# Nanobody mutations against ArsR1

The target was the arsenic resistance transcriptional regulator ArsR1 from Pseudomonas putida.

Target sequence: MAVRAFPGGHMREILTPPIVFKCLADDTRARMTLLIAREGELCVCELTHALELSQPKISRHLAQLREAGILMDRRKGQWVYYRLHPEVPQWVDAMLKGVVDANQEWLSPDALRLAEMGERPQSPVACA

Starting nanobody, numbered sequentially rather than by an antibody scheme: QVQLQESGGGLVQAGGSLRLSCTTSGFPSSAYATSWFRQAPGEEREFVGAILWYRGRTDYADSVKGRFTISRDNAKNTFYLQMNSLKTEDTAVYYCAKSYSSRGLRDPEEYDYWGQGTQVTVSS

Predicted complex (target, then binder):
Amino acid sequence: MAVRAFPGGHMREILTPPIVFKCLADDTRARMTLLIAREGELCVCELTHALELSQPKISRHLAQLREAGILMDRRKGQWVYYRLHPEVPQWVDAMLKGVVDANQEWLSPDALRLAEMGERPQSPVACA
Amino acid sequence: QVQLQESGGGLVQAGGSLRLSCTTSGFPSSAYATSWFRQAPGEEREFVGAILWYRGRTDYADSVKGRFTISRDNAKNTFYLQMNSLKTEDTAVYYCAKSYSSRGLRDPEEYDYWGQGTQVTVSS
Repeated sequence: MAVRAFPGGHMREILTPPIVFKCLADDTRARMTLLIAREGELCVCELTHALELSQPKISRHLAQLREAGILMDRRKGQWVYYRLHPEVPQWVDAMLKGVVDANQEWLSPDALRLAEMGERPQSPVACA
Repeated sequence: QVQLQESGGGLVQAGGSLRLSCTTSGFPSSAYATSWFRQAPGEEREFVGAILWYRGRTDYADSVKGRFTISRDNAKNTFYLQMNSLKTEDTAVYYCAKSYSSRGLRDPEEYDYWGQGTQVTVSS
């Protein structure tokens, strides 16, 4: 695994509160970010199922969250998974986890659809 | 800068108890899961158990379920492995590890950060 110095990434501007709040002010981006924080990581097909939205719409929002530095993608075999960026500022991580804890009922429909998904991706068939 | 430090290993008689600690520092954000793995000489690392940030949910290998308990103290950034009713086959180097993703919590390749390990030896 290649190790990179923390400031050597240069991929994102520093996440300030207005940037974070503006990025998360969208219902879809808020729900997917909180669901990912709760679940650890999710792929596009899990998010389309949980949020009941089209794959192009989900992919567009993921790109925005990745570009902002809130999410990071990783590849495992042929799958792309999205997780909270490990280098998000600690206040962002704590805020997101606190929001998950405090708003479980609001997130519950999405979480239930995800939990009832019969085959989650460890295989192409599950997401195909 | 990022560190996981195990402690609490040692020699103990079968049937005894031991508590391992894993102290973490230097992480820019909290991990999704913290886990314990163990490795006996000549063998691959074996999953022992994990604790998730969300509601403190835990998962244990069948071989240790009911005997081992994982807990955490967030104020001290410390995770614990309480090992009871120890058997000679529990002899191994024990590692704590952290992951920022949830896939394959039992798979060592899914963990981003590892401690140096602490030796546990269970004598008959």

All structures and binding effects described here were predicted by computation, and none was measured.

## Trial 1: Y to N at 32, Y to D at 100, S to Q at 101

Mutating Y to N at position 32, Y to D at position 100 and S to Q at position 101 was predicted to reduce affinity greatly relative to the starting design, the initial template. In CDR1, Y32 had rested against target E39 and G40. In CDR3, Y100 had lain against target R83 and P86, and S101 had hydrogen-bonded to target R74. The variant could not be placed reliably and was dropped. Losing two aromatic rings may have mattered, but neither loss was isolated.

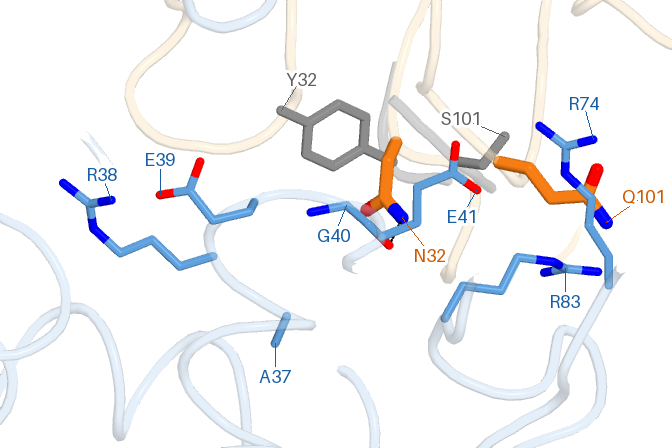
S to Q at 101 and Y to N at 32, with old side chains gray, new ones orange, and target residues, including E39, G40 and R74, blue. Throughout, dashed lines are the polar contacts of just the one model drawn; the text goes by what most predictions agree on, which may be fewer bonds.

## Trial 2: P to T at 28, Y to N at 54, R to G at 55

For P to T at position 28, Y to N at position 54 and R to G at position 55, the prediction was much weaker binding. P28 in CDR1 had touched target E87. In CDR2, Y54 had hydrogen-bonded to target R38 and leaned on target V100, while R55 had bonded to target Q104. No dependable complex emerged, perhaps because the smaller CDR2 residues could not reach these helical positions. The template stayed.

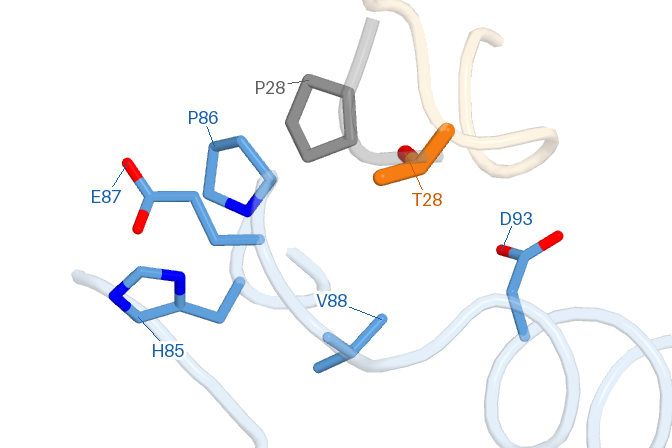
P to T at 28 near target P86 and E87, with the old binder laid onto the new pose.

## Trial 3: P to S at 28, Y to F at 54, S to P at 102

The variant with P to S at position 28, Y to F at position 54 and S to P at position 102 was modelled as binding worse than the template, and was discarded. In a shifted pose, S28 hydrogen-bonded to the backbone of target P86. F54 still lay against target R38 and V100 but, lacking a hydroxyl, lost the hydrogen bond. In CDR3, proline removed the bond from S102 to the backbone of target E39, and neighbouring R103 lost its salt bridge with target E41. These polar losses plausibly outweighed the gains.

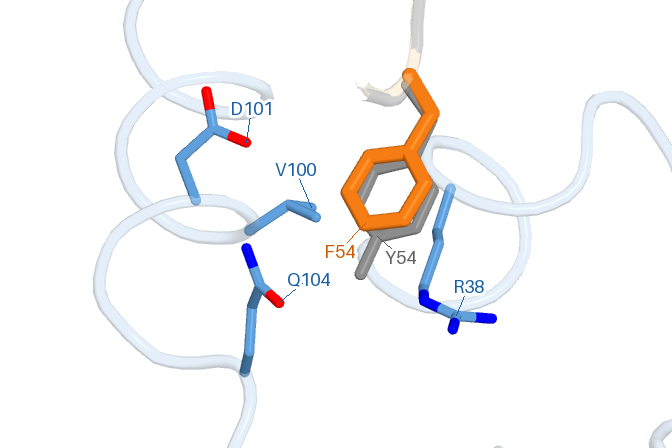
Y to F at 54 beside target R38, V100 and Q104.

## Trial 4: S to K at 30, Y to D at 100, S to H at 102

A design with S to K at position 30, Y to D at position 100 and S to H at position 102 was expected to come out far behind the template. S30 in CDR1 had hydrogen-bonded to target D93 and K97, and S102 to the backbone of target E39. Larger residues may have fitted poorly, and aspartate offered little nonpolar surface for target P86. With no trustworthy pose, the cause remained open, and nothing was kept.

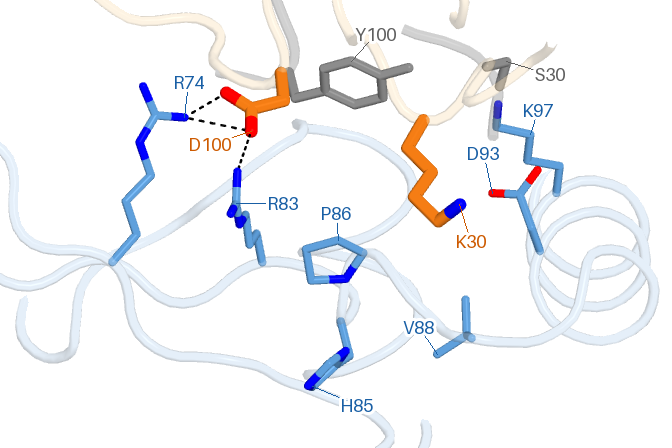
S to K at 30 and Y to D at 100 near target R83, P86, D93 and K97, with the old binder laid onto the new pose.

## Trial 5: Y to A at 100

Mutating Y to A at position 100 was predicted to lower affinity sharply compared with the template. Alanine removed the ring that had covered target R83 and P86, and no convincing binding mode remained. This single mutation, which was not kept, suggested that the position needed enough bulk to reach that patch.

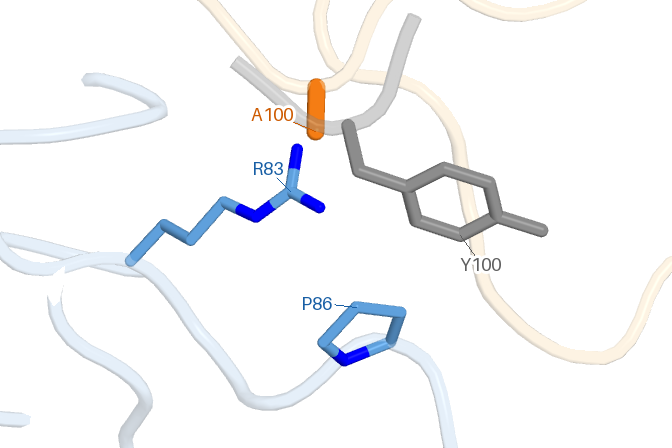
Y to A at 100 beside target R83 and P86.

## Trial 6: S to N at 101

For S to N at position 101, the prediction was stronger binding. Serine had hydrogen-bonded to target R74, whereas asparagine bonded to both target R74 and R83 and also rested against the former. Its longer amide probably suited the arginines, which are good hydrogen-bond donors. The backbone of S102 gained a bond to target E41, although salt bridges from R103 to target E41 and from D112 to target R83 disappeared. This variant became the template.

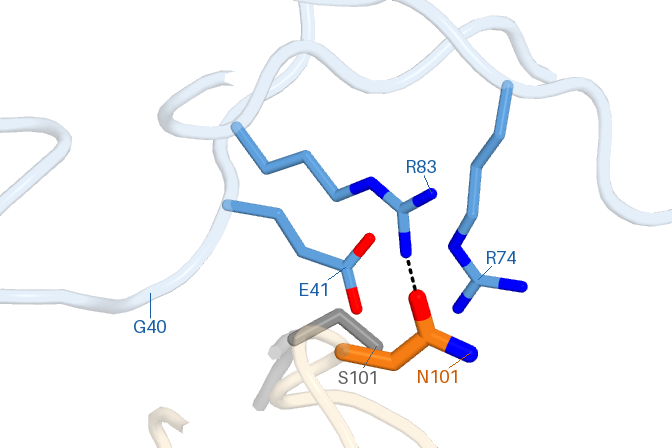
S to N at 101 near target E41, R74 and R83.

## Trial 7: P to T at 28

The variant with P to T at position 28 was modelled as binding about as well as the template. Contact with target E87 gave way to a backbone-to-backbone hydrogen bond with target Q90, and binder Y54 gained a bond to target Q104. The exchange appeared roughly even, and the template kept proline.

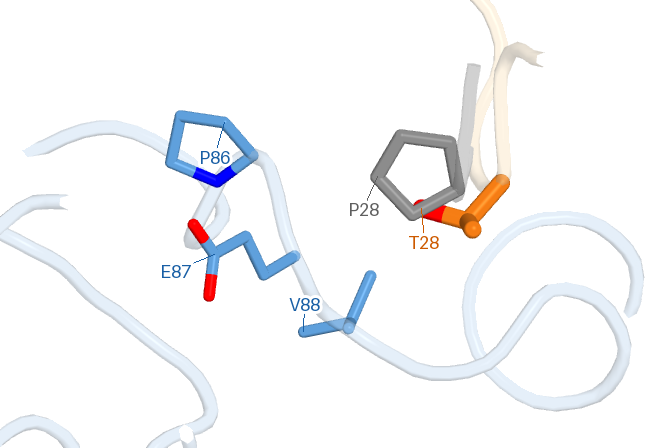
P to T at 28 beside target P86, E87 and V88.

## Trial 8: G to W at 104

A design with G to W at position 104 was expected to fall behind the template. The CDR3 glycine had made no lasting contact, while tryptophan spread across target K76, Y81 and Q122 to P124. However, the nanobody shifted, and despite new contacts from S29, CDR1 lost hydrogen bonds to target P86 and D93. Accommodating the ring may have cost more than it returned, and the template was unchanged.

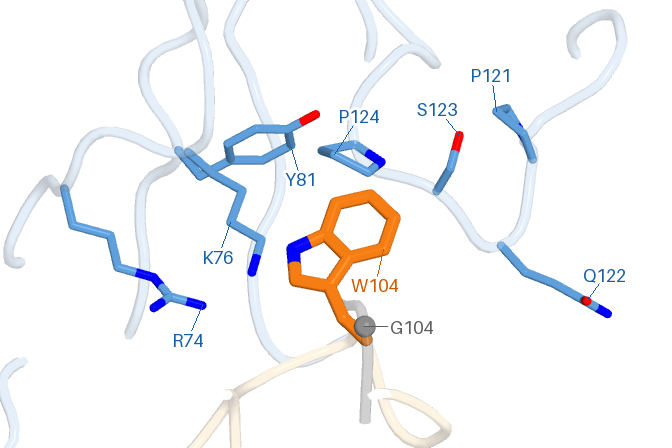
G to W at 104 among target K76, Y81, Q122, S123 and P124.

## Trial 9: N to W at 101

Mutating N to W at position 101 was predicted to weaken affinity greatly. The amide that had bonded to target R74 and R83 was gone, and the nanobody had no reliable placement. Tryptophan was probably too bulky, and lacked a side-chain oxygen to accept those bonds. N101 stayed.

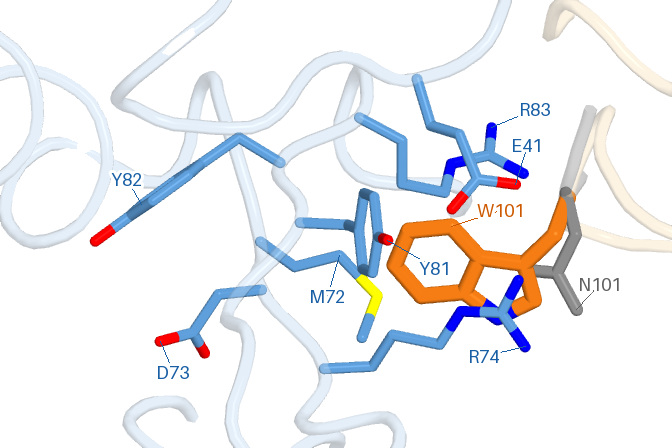
N to W at 101 near target R74, Y81 and R83.

## Trial 10: P to T at 28, A to W at 31, G to W at 104

For P to T at position 28, A to W at position 31 and G to W at position 104, the prediction was improved binding. In a shifted pose, T28 had no stable partner. A31 in CDR1 had only grazed target K97, whereas W31 bonded to it through its backbone. W104 lay against target K76 and Y81, and binder D107 gained a salt bridge to target K76. N101 traded its bond to target R74 for one to the backbone of target L84.

Separately, T28 had been neutral and W104 unfavorable, so the gain presumably came from W31 or from the combination. All three entered the template.

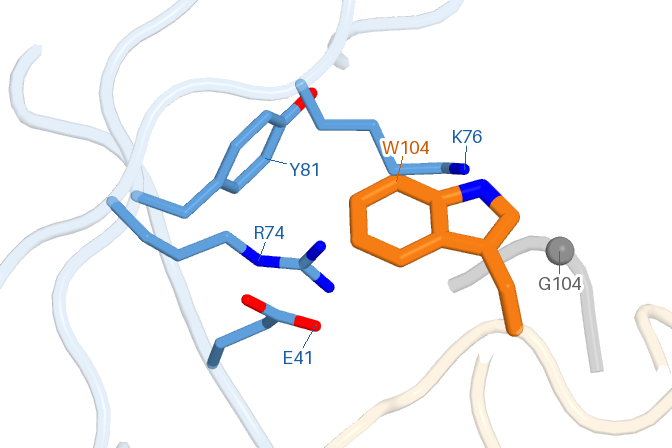
G to W at 104 beside target K76 and Y81.

## Trial 11: S to N at 30, S to W at 102, R to L at 103

The variant with S to N at position 30, S to W at position 102 and R to L at position 103 was modelled as binding far worse. Both serines had only brushed the target in this template, but R103 had hydrogen-bonded to target E41 and formed a salt bridge with target E46. Leucine could not pair with this acidic patch, which may explain why no credible complex appeared. The template stood.

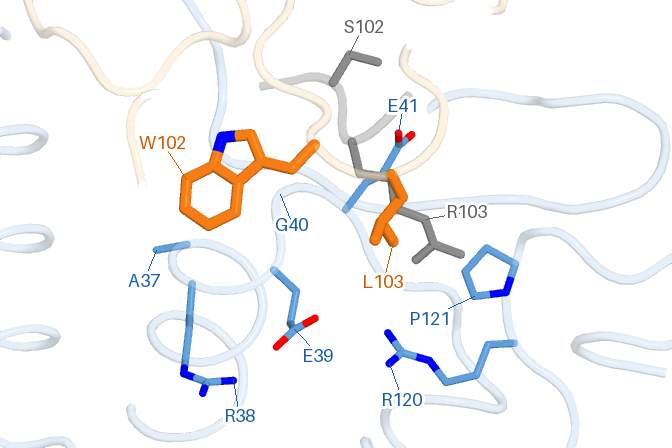
R to L at 103 and S to W at 102 near target E39, E41 and P121.

## Trial 12: S to K at 30, S to F at 102, R to H at 103

A design with S to K at position 30, S to F at position 102 and R to H at position 103 was expected to trail the template by a wide margin. Histidine, shorter than arginine and mostly neutral, was unlikely to preserve the salt bridge to target E46. The pose was uncertain, however, and crowding at binder positions 30 or 102 was also possible. None was retained.

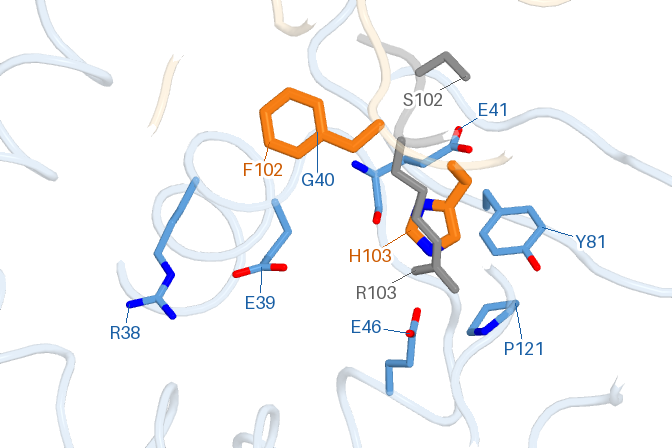
R to H at 103 and S to F at 102 near target E41, E46 and Y81.

## Trial 13: T to E at 34, Y to I at 100, E to A at 109

Mutating T to E at position 34, Y to I at position 100 and E to A at position 109 was predicted to enhance affinity. I100 preserved tyrosine's contact with target P86, suggesting that hydrophobic bulk sufficed without a ring. Positions 34 in CDR1 and 109 in CDR3 had no persistent target contact before or after. Elsewhere, W104 reached target Q122 and E110 gained a salt bridge to target R83. The contacts did not reveal which mutation helped, and all three were carried forward.

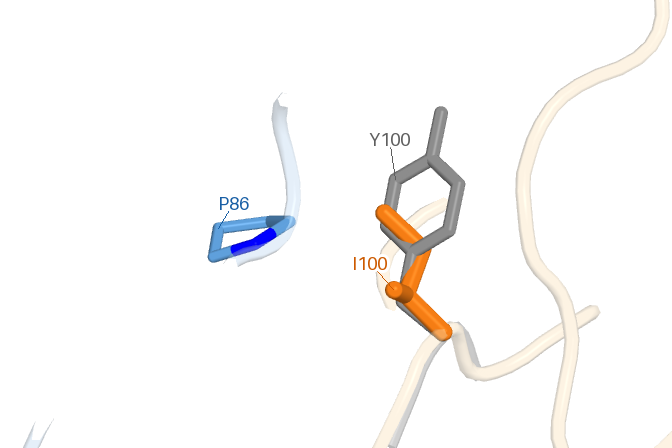
Y to I at 100 beside target P86.

## Trial 14: Y to P at 54, N to S at 101, R to Y at 103

For Y to P at position 54, N to S at position 101 and R to Y at position 103, the prediction was a large loss of binding. Y54 had engaged target R38 and V100, N101 target R83 and L84, and R103 target E41 and E46. Disturbing all these anchors together probably explained the lack of a dependable pose. The template was retained.

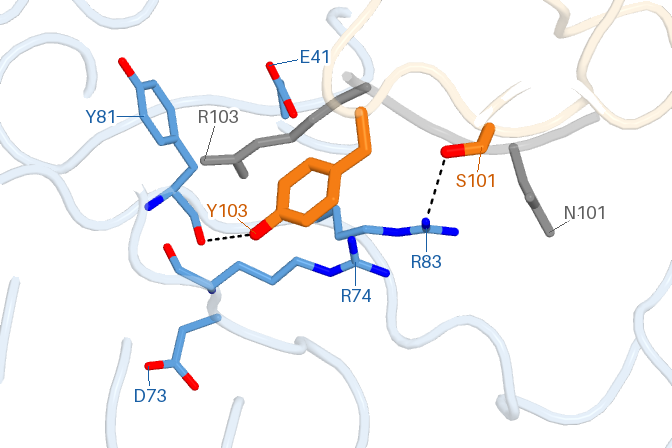
R to Y at 103 and N to S at 101 near target E41, R74 and R83, with the old binder laid onto the new pose.

## The resulting design

The best design came from trial 13 and was predicted to bind far better than the start, with a confidently modelled interface. Its new residues were T28, W31, E34, I100, N101, W104 and A109.

Final sequence: QVQLQESGGGLVQAGGSLRLSCTTSGFTSSWYAESWFRQAPGEEREFVGAILWYRGRTDYADSVKGRFTISRDNAKNTFYLQMNSLKTEDTAVYYCAKSINSRWLRDPAEYDYWGQGTQVTVSS

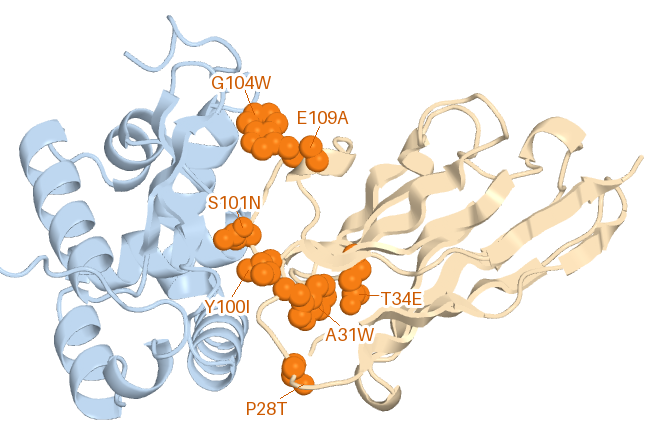
The whole final complex, with the target pale blue, the binder pale orange and side chains that differ from the start as orange spheres.

## What ArsR1 wanted from a binder

In CDR3, the predictions favored a sizeable hydrophobic residue at 100 against target P86 and a compact amide at 101 beside target R83, both backed by single mutations. Combined mutations and contacts also supported arginine at 103 for target E41 and E46, and tyrosine at 54 for target R38 and V100. Although never varied, aromatic W53 covered target A37, K97 and V100, while acidic D107 and E110 met the target's basic patch of R74, K76 and R83.

The predictions argued against alanine at 100 and tryptophan at 101. Less certainly, they disfavored aspartate at 100, replacing Y54 or R103, and enlarging the serines at 30 and 102. Tryptophan at 104 was favored only alongside CDR1 mutations, so added contact had to be weighed against its effect on the whole pose.